Target, a DUF4406 domain-containing protein from Flavobacterium: MKKKLYIAGKVTGLPQEDVSQKFAYAAKFFEQKGFAPVNPIQVVDNVNATWQEAMKKCIAALMECDAVFVLPDALQSKGAKLELKLARKMGIPAFESGWLLCKHFEK

Starting binder, a nanobody (VHH): QVQLVESGGGLVQAGGSLRLSCAASGFTISKYPVYWYRQAPGKEREWVAAIYPVTGATEYADSVKGRFTISRDNAKNTVYLQMNSLKPEDTAVYYCYVVSLNEYWGQGTQVTVSA

In silico complex, binder last:
């Protein structure tokens, strides 16, 4: 089974087109490397979702993942910070480097 | 062959300015999000700024917001980091970073800010 990777990053405060592309490029990078990326934009799939509705869906998806890839702006996002704290408590490793993430699973 | 080359680093006194360049070859830099990172001696690499391809929107780490400006010149296939009001804590090696089909880092350019 492919390893599932949750992509954590900032959504609010940026144009929707750039947010969508930011997550899509990260997802494509990992698909190319043989992973199953989990894109929060697609998980929520509702521009009108409340913060709580979106977070419930994202947390559920995160709990199914083998690791988190941390986009550069994640620590400016309340949602992403919560996800990272939960990942740490649940023993789900988080990586800021795609290369280090890939190397981690090669062992 | 993809390559990112940073330049423009140097020694500057506190309060001064520098402009860093990240010149790309082998791909069109304006198609991808471009990030600046920095790494001070003995510290972990930290994100500084980003510029996005579709709208040209920018983001900054709280520590540099209001002092640093990221920009792009598509004709030169280059991303810039204008650093104003420099402080000694800005001393670091600065790297540009792009994720496309592969992960690319430049070799870095040293910025040293003296008191």
């Amino acid at each position: 089974m492919k390893k599932k990777l949750y992509i954590a990053g900032k959504v609010t405060g940026l144009p929707q087109e750039d947010v969508s592309q930011k997550f899509a490029y990260a997802a494509k990078f990992f698909e190319q490397k043989g992973f199953a990326p989990v894109n929060p934009i697609q998980v929520v799939d509702n521009v009108n979702a409340t913060w709580q509705e979106a977070m419930k869906k994202c947390i559920a998806a995160l709990m199914e993942c083998d690791a988190v890839f941390v986009l550069p702006d994640a620590l400016q996002s309340k949602g992403a910070k919560l996800e990272l704290k939960l990942a740490r408590k649940m023993g789900i490793p988080a990586f800021e480097s795609g290369w280090l993430l890939c190397k981690h699973f090669e062992k | 062959q993809v390559q990112l080359v940073e330049s423009g680093g140097g020694l500057v006194q506190a309060g001064g300015s520098l402009r860093l360049s990240c010149a790309a070859s082998g791909f069109t830099i304006s198609k991808y999000p471009v990030y600046w990172y920095r790494q001070a001696p003995g510290k972990e690499r930290e994100w500084v700024a980003a510029i996005y391809p579709v709208t040209g929107a920018t983001e900054y780490a709280d520590s540099v917001k209001g002092r640093f400006t990221i920009s792009r010149d598509n004709a030169k296939n280059t991303v810039y980091l204008q650093m104003n009001s420099l402080k000694p804590e800005d001393t670091a090696v600065y790297y540009c970073y792009v994720v496309s089909l592969n992960e690319y880092w430049g070799q870095g350019t040293q910025v040293t800010v003296s008191a």

Residues are numbered sequentially along each chain, not by an antibody scheme. The site centres on a target helix that includes Asp18, Gln21, Lys22, Tyr25 and Phe29. The binder's CDR2 covers the Asp18 end and the preceding loop, CDR1 meets Tyr25, and CDR3 reaches Phe29. Alongside, binder Tyr35, Tyr37 and Trp47 gather around Pro72 in another target loop.

All structures and binding outcomes here are computed rather than measured. Each mutant is built on and compared with the template, the best design so far, which is initially the starting nanobody.

## Mutant 1: Glu103Arg

Predicted affinity is compromised by Glu103Arg. The CDR3 glutamate lies against target Phe29 and Gly98 and hydrogen-bonds to the backbone of Gly98 and Trp99. The mutant has no reliable placement, plausibly because arginine cannot accept those bonds.

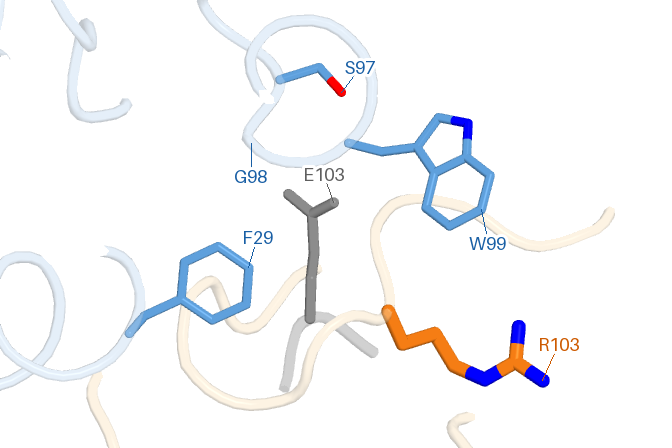
Glu103Arg, with the old side chain in gray, the new in orange, and target Phe29, Ser97, Gly98 and Trp99 in blue. The close-ups each come from a single predicted structure, whose polar contacts are dashed; the description keeps to bonds found in a majority of the models.

## Mutant 2: Tyr52Ile

Adding Tyr52Ile is expected to weaken binding. The CDR2 tyrosine rests on target Leu14, Asp18 and Lys22 and hydrogen-bonds to Asp73. With isoleucine the binding mode is uncertain, suggesting that a branched chain is a poor substitute for the flat ring.

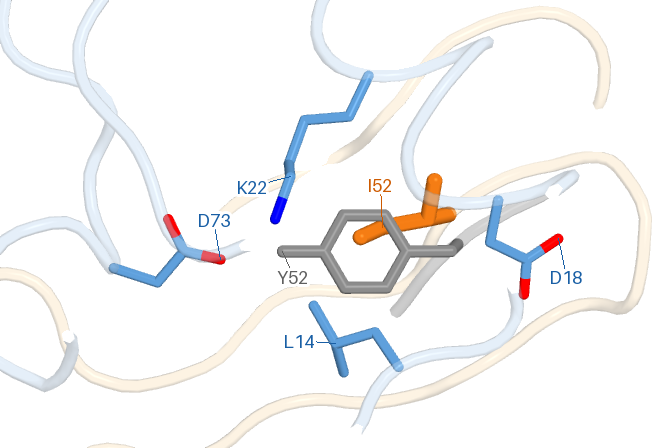
Tyr52Ile with target Leu14, Asp18, Lys22 and Asp73.

## Mutant 3: Tyr35Trp

The Tyr35Trp mutant and the template are predicted to bind about equally, so tyrosine stays. The larger CDR1 ring keeps target Pro72 and adds Lys22. Among other shifts, binder Tyr52 leaves that lysine and binder Tyr60 loses its backbone hydrogen bond to target Gln76, so gains and losses may cancel.

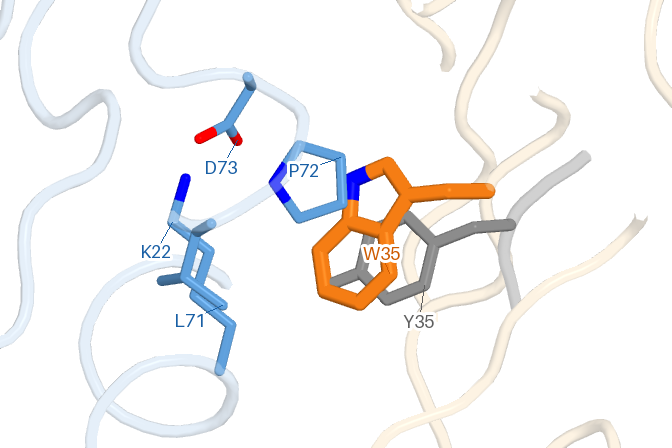
Tyr35Trp with target Lys22, Leu71, Pro72 and Asp73.

## Mutant 4: Thr55Ile

Swapped into the template, Thr55Ile impairs modelled binding. The CDR2 threonine touches target Pro15 and hydrogen-bonds to Asp18 through both backbone and side chain. Isoleucine yields no dependable complex, probably because it offers the carboxylate no hydroxyl.

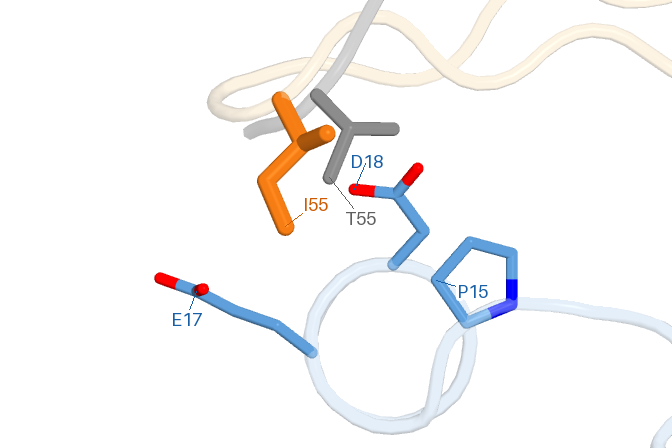
Thr55Ile with target Pro15, Glu17 and Asp18.

## Mutant 5: Leu101Lys

Computed affinity falls with Leu101Lys. The CDR3 leucine only grazes target Lys28, Phe29 and Gln32, yet the mutant cannot be placed with confidence. Repulsion from target Lys28 is one possible cause.

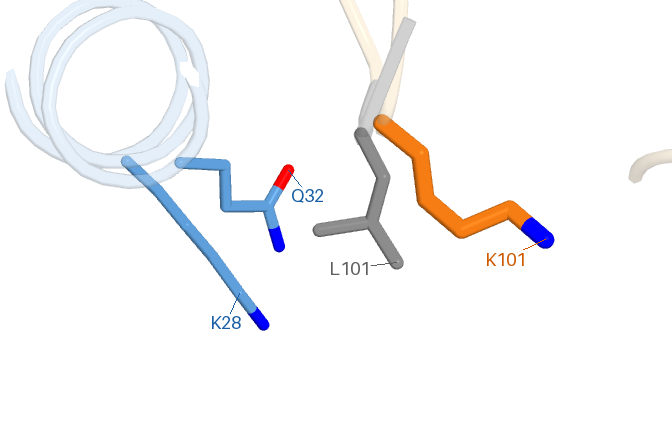
Leu101Lys with target Lys28 and Gln32.

## Mutant 6: Tyr52Phe

Introducing Tyr52Phe is expected to make little difference to binding, and it is not kept. Phenylalanine stays against target Asp18 and Lys22 but gives up Leu14 and the hydrogen bond to Asp73, while binder Tyr60 loses its bond to target Gln76. The ring appears to matter more than its hydroxyl.

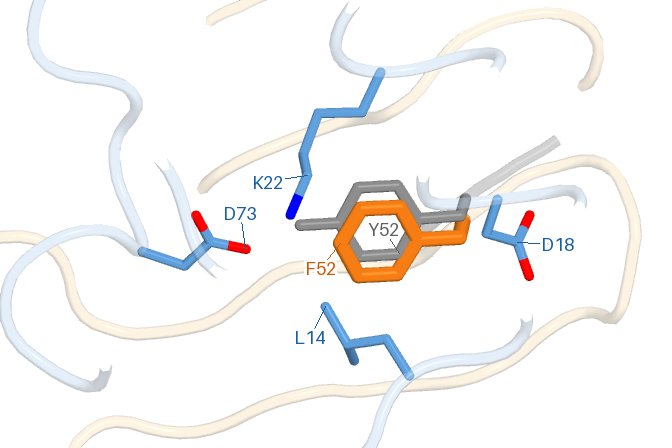
Tyr52Phe with target Leu14, Asp18, Lys22 and Asp73.

## Mutant 7: Thr58Ile

Against the template, the Thr58Ile mutant is predicted to bind more weakly. This CDR2 threonine makes only marginal contact with target Leu14, and the mutant's orientation is unresolved. The contacts do not explain the loss.

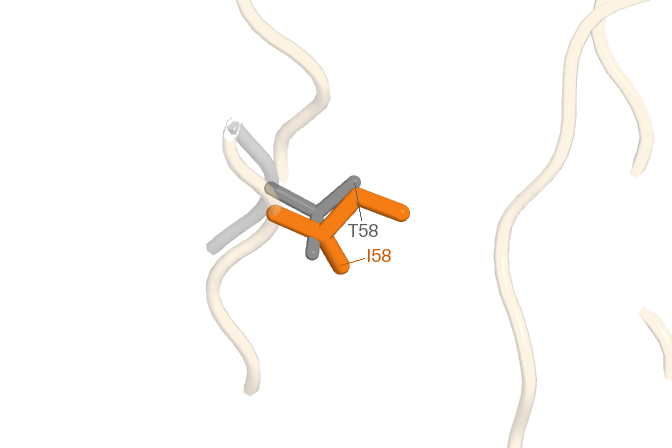
Thr58Ile, with no target residue near enough to be drawn.

## Mutant 8: Pro33Glu

Placed in the template, Pro33Glu weakens computed binding. The CDR1 proline sits against target Tyr25, whereas glutamate gives no trustworthy arrangement. A flexible, charged chain may be ill suited to a spot held by a compact nonpolar ring.

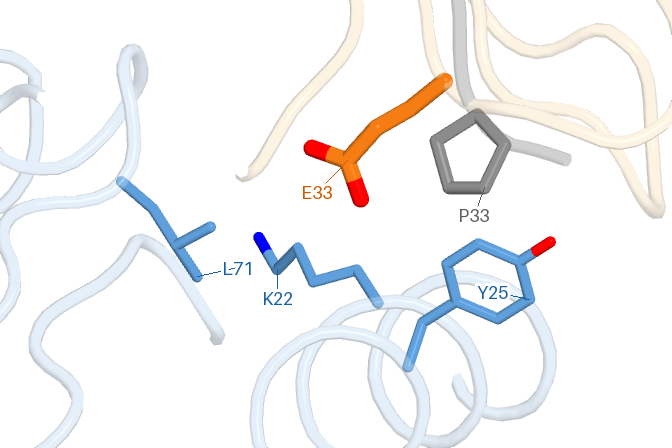
Pro33Glu with target Lys22, Tyr25 and Leu71.

## Mutant 9: Tyr52Asp

Predicted affinity drops with Tyr52Asp. No convincing complex emerges once the ring against target Leu14, Asp18 and Lys22 is gone. Lost packing is a likely cause, perhaps compounded by negative charge near target Asp18 and Asp73.

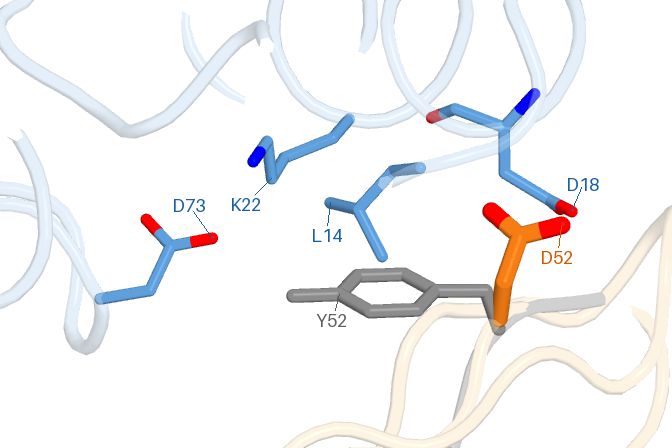
Tyr52Asp laid onto the template's pose, with target Leu14, Asp18, Lys22 and Asp73.

## Mutant 10: Val54Arg

Adding Val54Arg is expected to loosen binding. The CDR2 valine lies on target Glu17 and Gln21, and its backbone hydrogen-bonds to Asp18. Despite the nearby acids, the mutant finds no clear placement, so arginine may be too bulky here.

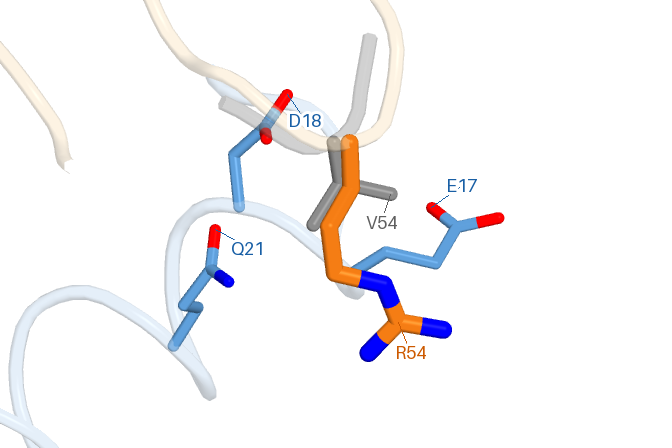
Val54Arg with target Glu17, Asp18 and Gln21.

## Mutant 11: Tyr97Leu

The Tyr97Leu mutant is modelled as a weaker binder than the template. Tyrosine at the base of CDR3 merely brushes target Phe69, but leucine leaves the complex ill defined. So slight a contact does not account for the result.

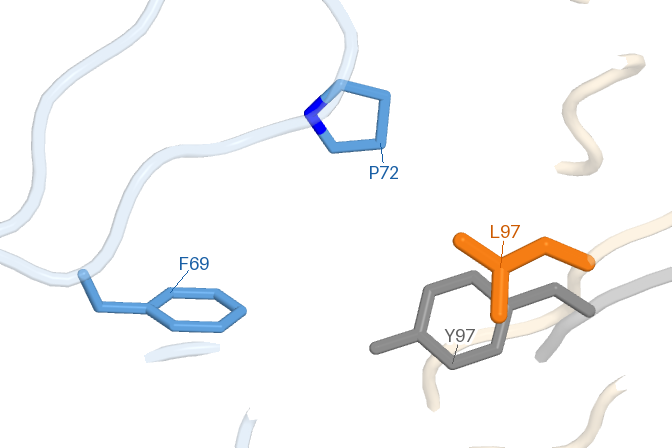
Tyr97Leu with target Phe69 and Pro72.

## Mutant 12: Tyr35Val

In the template, Tyr35Val impairs predicted binding. Tyrosine meets target Pro72, while the valine mutant cannot be positioned reliably. Since tryptophan is tolerated, reaching that proline may take a large aromatic side chain.

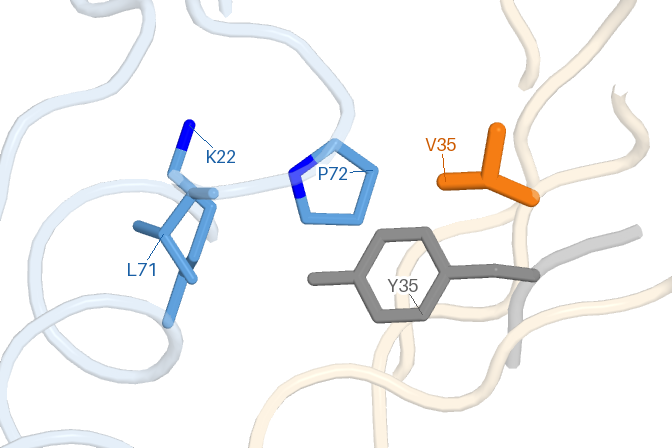
Tyr35Val with target Lys22, Leu71 and Pro72.

## Mutant 13: Tyr32Trp

Modelled affinity is reduced by Tyr32Trp. The CDR1 tyrosine leans on target Tyr25, and with tryptophan the interface geometry is in doubt. There may be too little room for the larger ring.

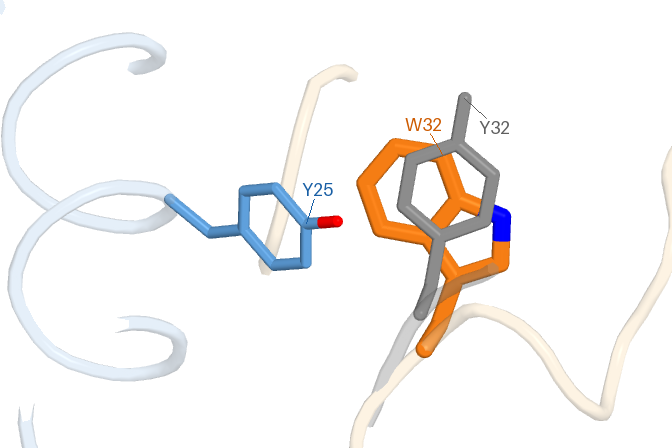
Tyr32Trp with target Tyr25.

## Mutant 14: Tyr52Met

Introducing Tyr52Met is expected to make binding weaker. Tyrosine's contacts with target Leu14, Asp18, Lys22 and Asp73 give way to an uncertain complex. As with isoleucine, hydrophobicity without a ring seems insufficient.

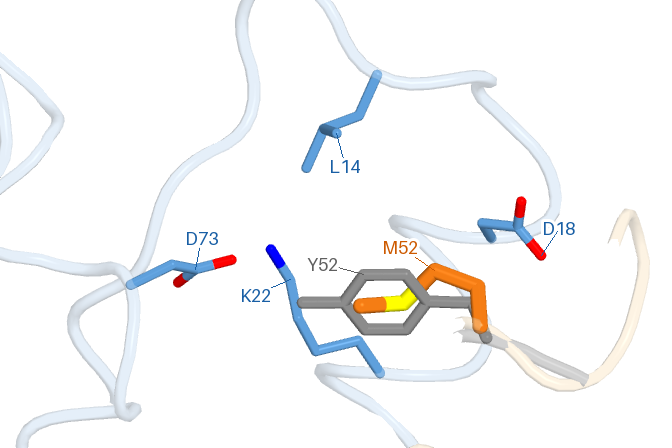
Tyr52Met with target Leu14, Asp18, Lys22 and Asp73.

## Mutant 15: Val99Leu

The Val99Leu mutant is predicted to bind far more tightly than the template, and replaces it. Valine in CDR3 packs only against target Phe29, whereas leucine also reaches Ala26 and Phe69. The longer chain probably fills a hydrophobic recess. This apparently outweighs the loss of backbone hydrogen bonds from binder Lys31 and Tyr60 to target Tyr25 and Gln76, respectively, and the approach of binder Glu44 to the like-charged target Glu96.

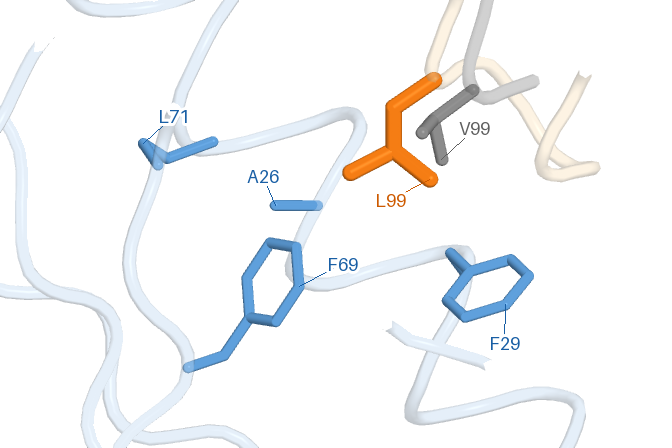
Val99Leu with target Ala26, Phe29, Phe69 and Leu71.

## Mutant 16: Tyr32Asp

Swapped into the new template, Tyr32Asp leaves computed binding about the same and is not retained. Aspartate loses most of the packing against target Tyr25. However, binder Ser100 now touches that residue and binder Lys31 regains its backbone bond to it, which may compensate.

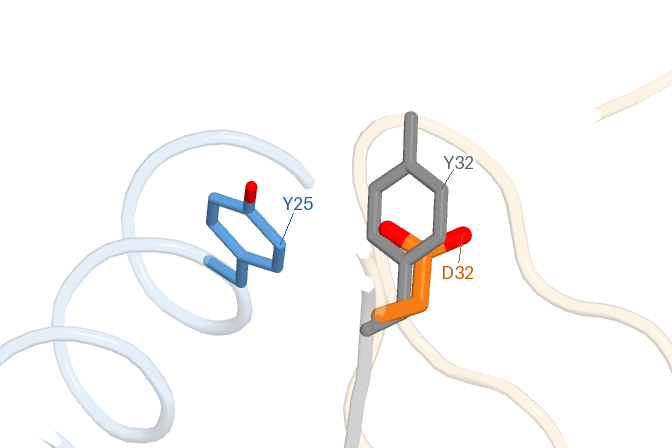
Tyr32Asp with target Tyr25.

## Mutant 17: Pro53Gly

Predicted affinity improves with Pro53Gly, which joins Val99Leu in the template. The CDR2 proline rests on target Gln21, while glycine hardly touches Asp18 or Gln21. Backbone hydrogen bonds form from binder Lys31 to target Gln21 and from binder Tyr60 to target Gln76, and binder Glu44 is no longer close to target Glu96. Binder Pro33 and Tyr52 lose contact with target Tyr25 and Lys22, respectively. A smaller, more flexible residue may let the loops settle better.

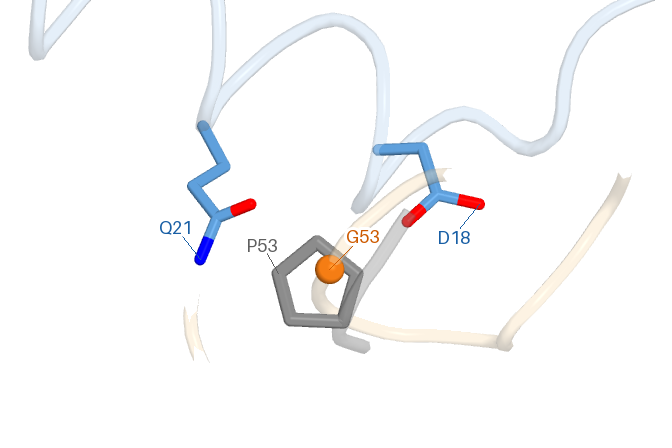
Pro53Gly with target Asp18 and Gln21.

## Mutant 18: Gly53Gln

Adding Gly53Gln is expected to weaken binding, so glycine stays. Glutamine gains packing and a hydrogen bond with target Gln21, but the backbone of binder Lys31 loses its bond to the same residue. The new side chain seems to displace a more useful interaction.

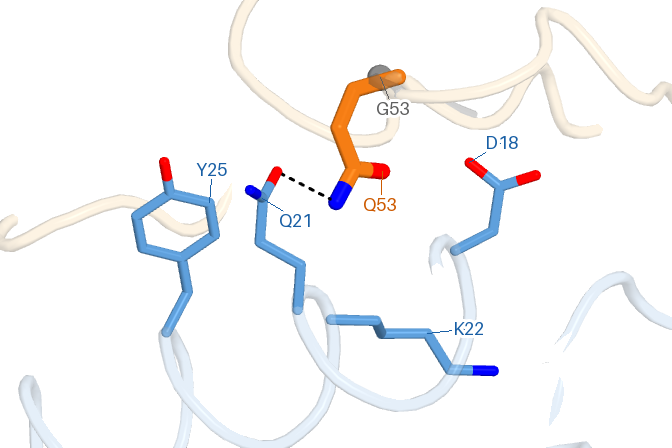
Gly53Gln with target Asp18, Gln21, Lys22 and Tyr25.

## Mutant 19: Tyr52His

The Tyr52His mutant and the template are predicted to bind similarly, and tyrosine is kept. Histidine holds target Leu14 and Asp18 without the hydrogen bond to Asp73. Binder Glu59 gains a salt bridge to target Lys10 but nears the like-charged Asp73, and binder Tyr60 loses its bond to target Gln76. Again, an aromatic ring appears sufficient.

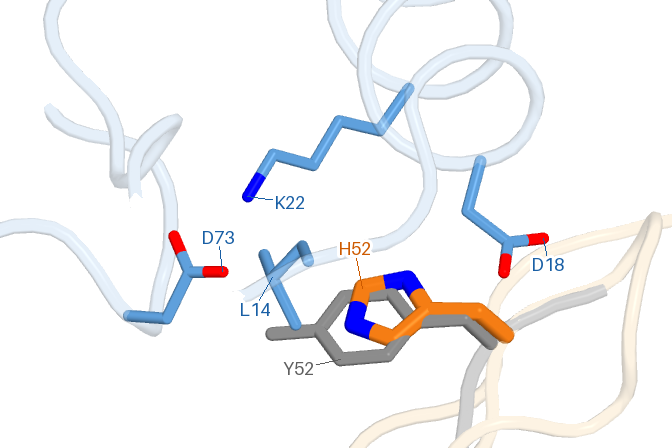
Tyr52His with target Leu14, Asp18, Lys22 and Asp73.

## Final design and target preferences

The best design carries Val99Leu and Pro53Gly and is predicted, with a confidently modelled interface, to bind far better than the starting nanobody.

Final sequence: QVQLVESGGGLVQAGGSLRLSCAASGFTISKYPVYWYRQAPGKEREWVAAIYGVTGATEYADSVKGRFTISRDNAKNTVYLQMNSLKPEDTAVYYCYVLSLNEYWGQGTQVTVSA

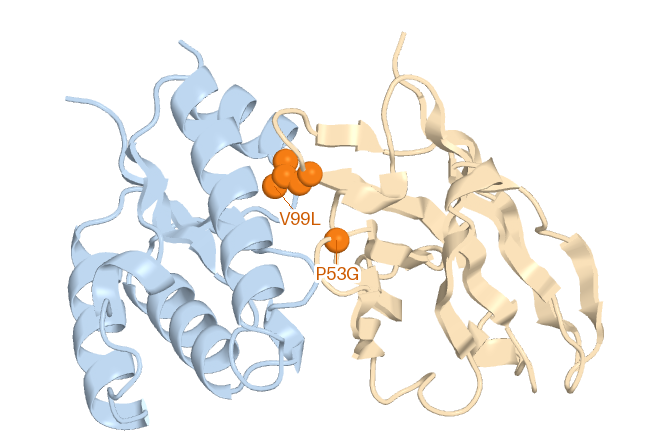
The final complex, with the target in pale blue, the binder in pale orange, and the Pro53Gly and Val99Leu sites as orange spheres.

The predictions favor a binder that grips both ends of the target helix. In CDR3, they favor leucine at 99 to span target Ala26, Phe29 and Phe69, and glutamate at 103 to bond with the target backbone at Gly98 and Trp99. In CDR2, they favor an aromatic ring at 52, glycine at 53, and compact Val54 and hydroxyl-bearing Thr55 around target Asp18. A large aromatic at binder position 35, beside framework Tyr37 and Trp47, covers target Pro72.

The binder changes to avoid, on these predictions, are non-aromatic residues at 52, valine at 35, tryptophan at 32, glutamine at 53, isoleucine at 55, and the charged replacements tried at 33, 54, 101 and 103. Sparse contact does not make a position safe to change, as binder Thr58 and Tyr97 illustrate.